Scientist: The target is a WYL domain-containing protein from an unclassified Nitrososphaerota, possibly just one domain of it. Our nanobody's site spans several strands and their adjoining loops.

Target sequence: MNTSIIRNAIANKEVIEFTYQGYPRVAEPHVYGIKAGKRKILVYQIGGLTSSGKIPDWRLVNIDEISGLRVIKDQKFAGPREYHEANYKDWDTVIASAK

Starting nanobody: QVQLVESGGGLVQAGGSLRLSCAASGSTISDYHVGWYRQAPGKQRDFLAVILVDGDTTYADSVKGRFTISRDNAKNTAYLQMNSLKVEDTAVYYCAAVRPGSTSASYWGQGTQVTVSS

Modelled complex:
Amino acid sequence: MNTSIIRNAIANKEVIEFTYQGYPRVAEPHVYGIKAGKRKILVYQIGGLTSSGKIPDWRLVNIDEISGLRVIKDQKFAGPREYHEANYKDWDTVIASAK
Amino acid sequence: QVQLVESGGGLVQAGGSLRLSCAASGSTISDYHVGWYRQAPGKQRDFLAVILVDGDTTYADSVKGRFTISRDNAKNTAYLQMNSLKVEDTAVYYCAAVRPGSTSASYWGQGTQVTVSS
Repeated sequence: MNTSIIRNAIANKEVIEFTYQGYPRVAEPHVYGIKAGKRKILVYQIGGLTSSGKIPDWRLVNIDEISGLRVIKDQKFAGPREYHEANYKDWDTVIASAK
Repeated sequence: QVQLVESGGGLVQAGGSLRLSCAASGSTISDYHVGWYRQAPGKQRDFLAVILVDGDTTYADSVKGRFTISRDNAKNTAYLQMNSLKVEDTAVYYCAAVRPGSTSASYWGQGTQVTVSS
């Protein structure tokens, strides 16, 4: 997994698309780090499919399970969605976070 | 607006084969990622196979080697070829289409029943 794409998308506030557990997703990448001993990314999913969840909504994604990762051309997001500070807690290590 | 209609389901004996179709109307299916999913009573929806706009495919481990996803852009239709069917494959099967990009729209079909008898 090429983590530089994820770190750059977070820093530049770029929307990404990827497939996770067989569901194509379009999302804002907010936090990348280690959580519960695994490499994870916290995204706000704004499009695509999910098995049972609402869209838009927060998803905690195991980075080792994503495929087809791409930055969506000409699409950025405004910045962090700070009203959900619990989304940033209980990380072992935060490597990147949208500012 | 895209409409998706699944067909080809039915009753089949274990070991048999079925081919499901997902016919699209209202737009060109080649602009979409297309996936097949299933749901058995009392279970969550399971991923089976997806074909991306660029043609890349991914399969769930449980069906790899038995199921094949394909797309015929001239017929505006996606397919799921299911071989070596097992009783455990009994479910309602759904296709879904997702337009890539920021204005991505997603569409589900109504589903088709597949019943595998022992």

How do they meet?

Colleague: Every structure and binding effect here is a model's prediction, not an experimental finding. Numbering is sequential along each chain, without an antibody scheme. The nanobody's framework Y37 hydrogen-bonds to the backbone of target G22 and, like W108, rests against target Y23 and L49. Its F47 covers target Q21 and G22, and H33 in CDR1 meets target P24. In CDR3, A96, V98 and S106 gather around the target's G48–L49 loop.

Scientist: The first trial is P100A, in CDR3. How does it affect binding?

Colleague: Very favourably: predicted binding improves greatly, and this becomes the parent, the design that further changes build on. Proline and alanine both only graze target E17, but nanobody V50 now meets target P24, and T103 reaches target V26 and Q75. Removing proline's backbone constraint may let the loop settle better.

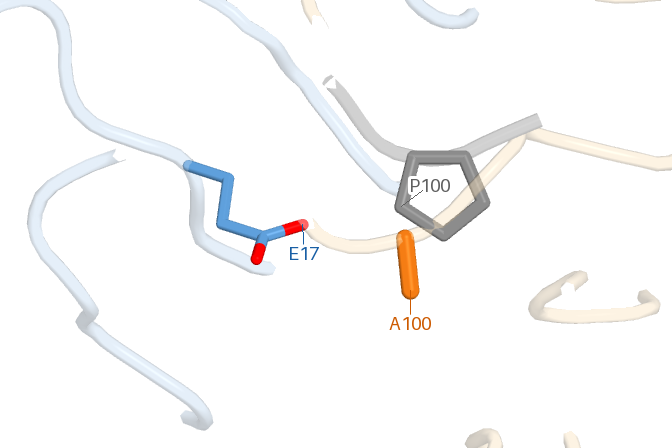
P100A beside target E17, with the old side chain gray, the new one orange and the target blue. In every panel, a dashed line is a polar contact in that particular model; the text counts only contacts that most of the models share.

Scientist: Is A105K/S106G, also in CDR3, tighter or looser than the parent?

Colleague: Tighter, by prediction, and both changes are kept. Where alanine had no steady contact, K105 lies against target I55 and hydrogen-bonds to its backbone. G106 gives up serine's packing against target G48 and L49 but bonds to G48 backbone to backbone, as nanobody S104 now does too. Nanobody Y37 loses target L49. Closer main-chain pairing may help, though neither change can be credited alone.

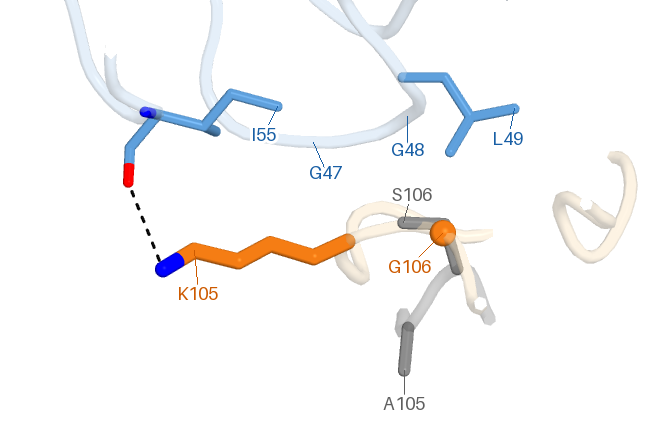
A105K/S106G with target G47, G48, L49 and I55.

Scientist: Where does V53T, in CDR2, stand against the parent?

Colleague: About level in modelled binding, so the parent stays. Neither valine nor the similarly shaped, more polar threonine holds a steady target contact.

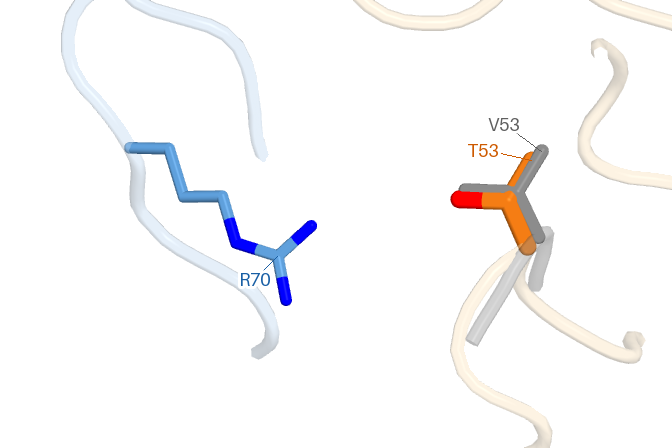
V53T with target R70.

Scientist: What does T28S do in CDR1?

Colleague: Predicted binding is essentially unaltered, and the change is dropped. This position makes no lasting contact with the target, with or without threonine's methyl group.

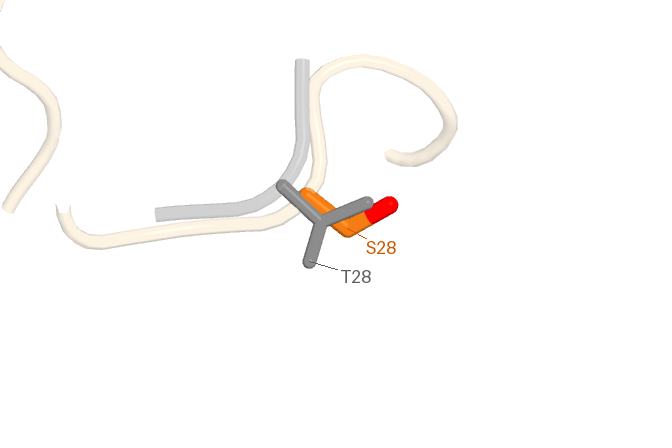
T28S, with no target residue near enough to draw.

Scientist: Back in CDR3, does S104K tighten or loosen binding?

Colleague: Neither; computed affinity roughly matches the parent, which stays. Both residues bond to target G48 through the backbone, which probably makes the side chain unimportant. Nanobody F47 picks up contact with target Q21, to no evident benefit.

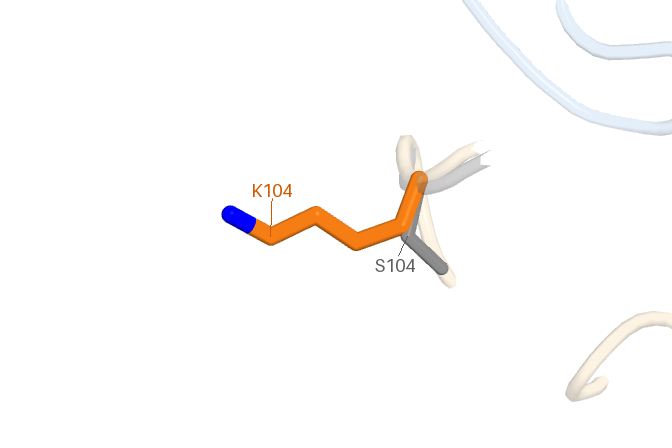
S104K, with no target residue close enough to show.

Scientist: Where does T103Y/S104K/G106Q stand?

Colleague: Far behind the parent in predicted binding, so it is discarded. In the parent, T103 sits against target V26, I46 and Q75, while positions 104 and 106 pair with target G48. The variant has no reliable placement to compare. Since S104K was tolerated alone, I suspect the added bulk at 103, 106 or both.

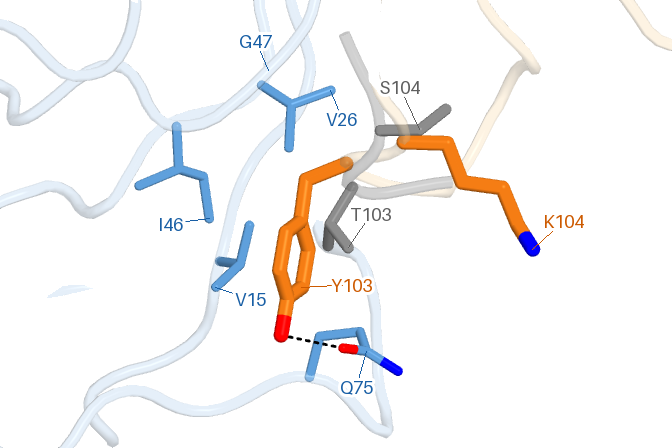
T103Y/S104K with target V15, V26, I46, G47 and Q75.

Scientist: How would you characterise D54G/S104R/G106A?

Colleague: Strongly unfavourable: modelled binding suffers badly, and the parent stays. In CDR2, D54 loses its salt bridge to target R70. Both backbone bonds to target G48 disappear, leaving R104 brushing target G47 and G48, and A106 against L49. The nanobody also loses V50's contact with target P24, T103's with V26, and K105's bond to I55. The loop seems to shift, but the blame cannot be divided.

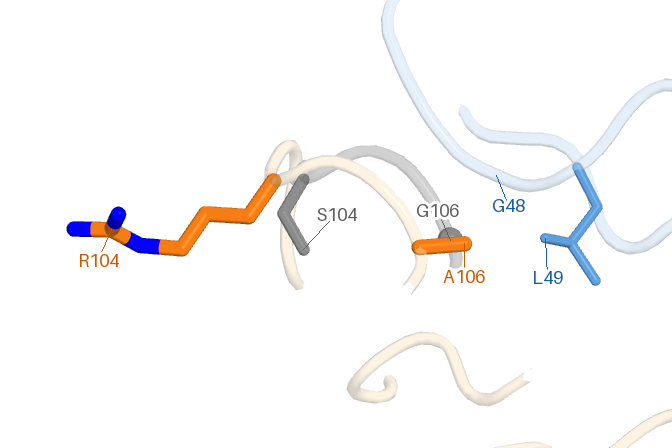
S104R/G106A with target G48 and L49.

Scientist: Is G106M alone tighter or looser?

Colleague: Much looser, as predicted by the model, and it is rejected. Glycine pairs with the backbone of target G48, whereas methionine leaves no trustworthy bound arrangement. Here position 106 alone is responsible. The starting serine fitted while hydrogen-bonding to G48, but a long side chain probably obstructs this close approach.

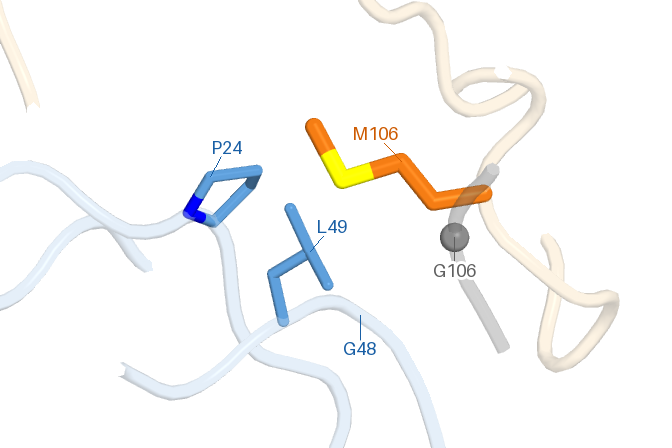
G106M with target P24, G48 and L49.

Scientist: Where does L52R, in CDR2, fall?

Colleague: Level with the parent in expected binding, so it is not kept. Leucine hardly reaches target T19, while arginine hydrogen-bonds to target S67 and lies against G68. The cost of ordering and desolvating a flexible, charged side chain may cancel those gains.

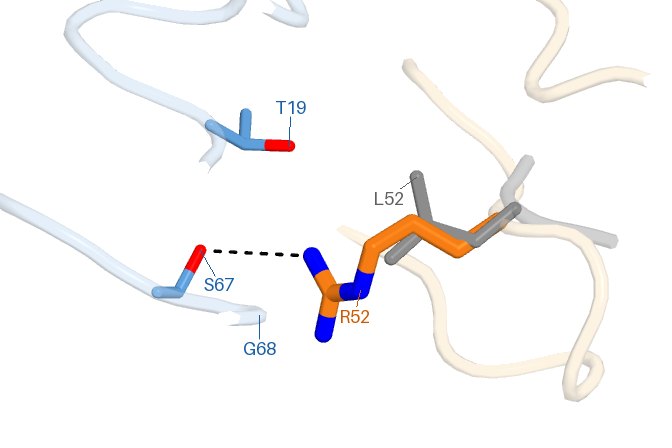
L52R with target T19, S67 and G68.

Scientist: What is the effect of A96F/S102V/S104D, all in CDR3?

Colleague: Predicted binding suffers severely, and the parent stays. In the parent, A96 touches target L49, S102 skims V26 and I72, and S104 pairs with G48. The variant cannot be placed with confidence. Phenylalanine may crowd a space that suits alanine, or aspartate may disturb the pairing, but this trial cannot separate the changes.

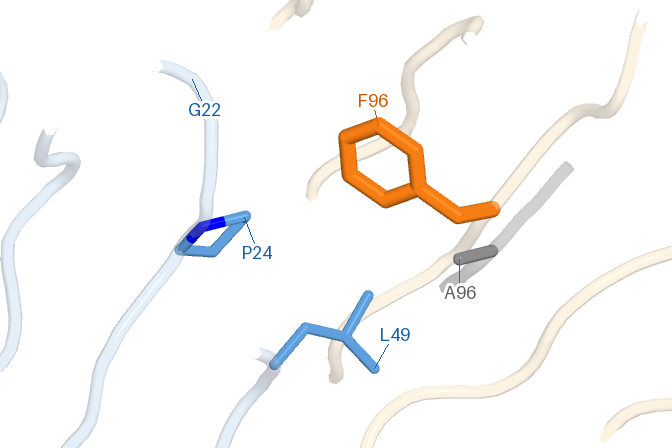
A96F with target G22, P24 and L49.

Scientist: And S102V by itself, tighter or looser?

Colleague: Neither, by prediction, so serine stays. Both side chains just graze target V26 and I72. Nanobody T103 trades packing against target Q75 for a hydrogen bond, and K105 loses its hold on I55, with little net effect. That points toward A96F or S104D in the previous trial.

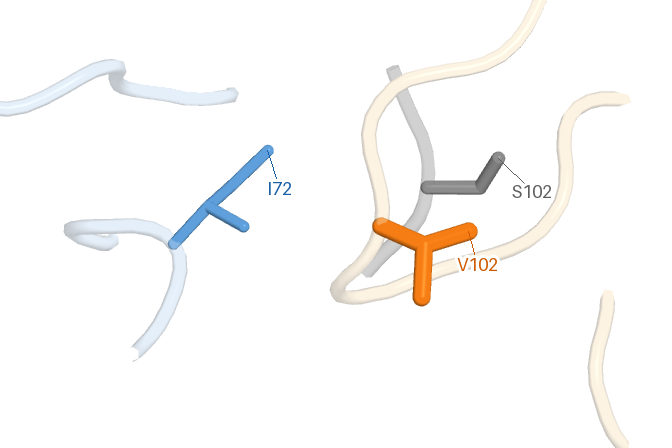
S102V with target I72.

Scientist: Where does V98A/T103P/S104K stand?

Colleague: Ahead in predicted binding, and it becomes the parent. A98 keeps target G48 and L49 but gives up P24. P103 keeps target I46 but gives up V26 and Q75, and K104 preserves the backbone bond to G48. The backbone of nanobody G101 gains a bond to target Q75, while K105 loses its bond to I55. Proline may stiffen the loop in a useful shape, with alanine letting it settle, though neither is tested alone.

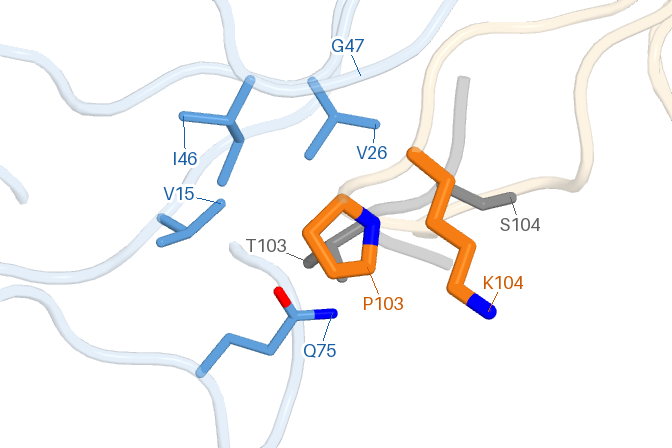
T103P/S104K with target V15, V26, I46, G47 and Q75.

Scientist: How does P103L/G106D affect binding?

Colleague: Very unfavourably in the model, so it is discarded. The parent's P103 rests on target I46 and its G106 pairs with G48, but the variant finds no dependable position. Aspartate would put charge and bulk beside the target backbone, which fits the G106M result, although losing proline may contribute.

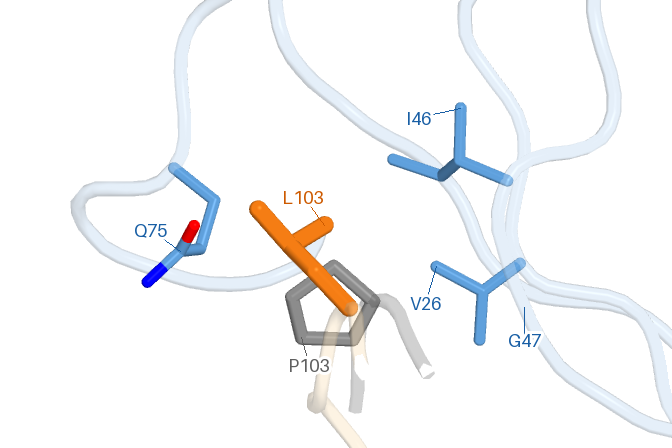
P103L with target V26, I46, G47 and Q75.

Scientist: Is A100S/K104S a tighter or looser binder?

Colleague: Neither; expected affinity is about the same, and the parent stays. Alanine scarcely contacts target E17 and R70, while S100 hydrogen-bonds to both, perhaps merely replacing bonds to water. Position 104 keeps its backbone bond to target G48.

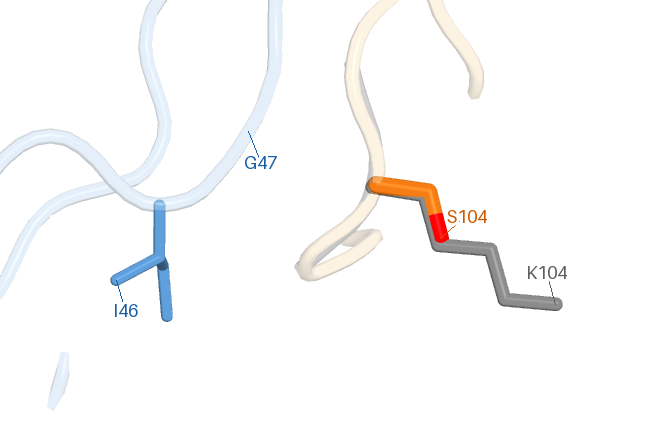
K104S with target I46 and G47.

Scientist: Where does R99S/P103A/Y107F, within CDR3, stand?

Colleague: Behind the parent in computed binding, so it is dropped. The direct contacts don't explain it: before and after, 99 has no steady partner, 103 meets target I46, and 107 brushes L49. Elsewhere, nanobody H33 loses a hydrogen bond to target E17 and G101 loses its bond to Q75, though K105 regains its bond to I55. Losing proline may relax the loop, but the other changes could matter too.

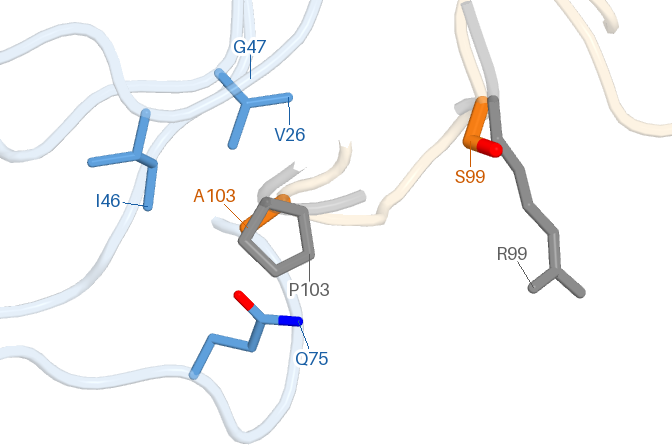
R99S/P103A with target V26, I46, G47 and Q75.

Scientist: What does K104R do?

Colleague: It is neutral for predicted binding, so lysine stays. Arginine keeps both the positive charge and the main-chain bond to target G48.

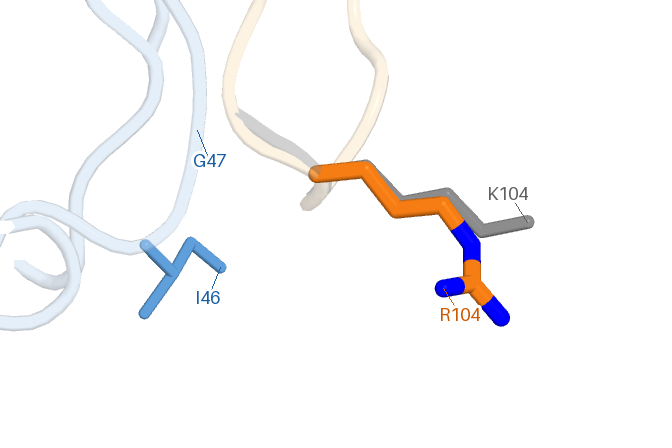
K104R with target I46 and G47.

Scientist: Which design is best overall?

Colleague: The one carrying V98A/P100A/T103P/S104K/A105K/S106G. It is predicted to bind far better than the start, with a confidently modelled interface.

Final nanobody: QVQLVESGGGLVQAGGSLRLSCAASGSTISDYHVGWYRQAPGKQRDFLAVILVDGDTTYADSVKGRFTISRDNAKNTAYLQMNSLKVEDTAVYYCAAARAGSPKKGYWGQGTQVTVSS

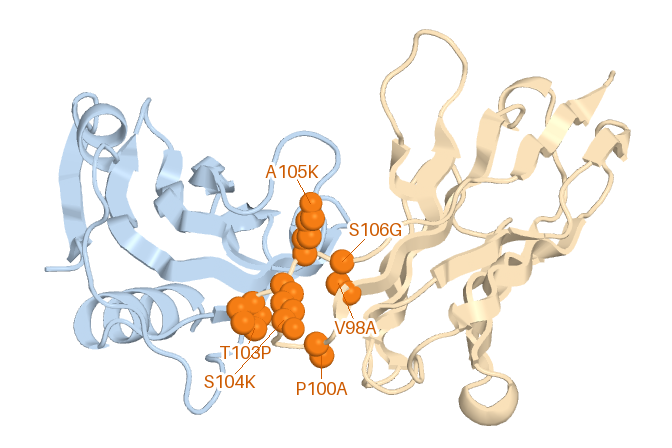
The final complex, with the target pale blue, the nanobody pale orange and side chains that differ from the start as orange spheres.

Scientist: So what does this target want from a binder?

Colleague: The predictions favour a CDR3 whose backbone pairs with target G48 at positions 104 and 106. Glycine is preferred at 106, while 104 accepts serine, lysine or arginine. Position 100 does better with alanine than proline, and tolerates serine. The best design sets small alanines at 96 and 98 against target L49, proline at 103 against I46 and lysine at 105 against I55, with the G101 backbone bonding to target E17 and Q75.

Around that loop, the nanobody's aromatic Y37, F47 and W108 cover target G22, Y23 and L49, while H33 and V50 meet P24, though no trial varies these. The predictions argue against bulk at 106 and, less certainly, at 96 and 103. Extra polar contacts from 52 or 100 bring no clear gain, so the modelled priority is a loop shape that preserves the backbone pairing.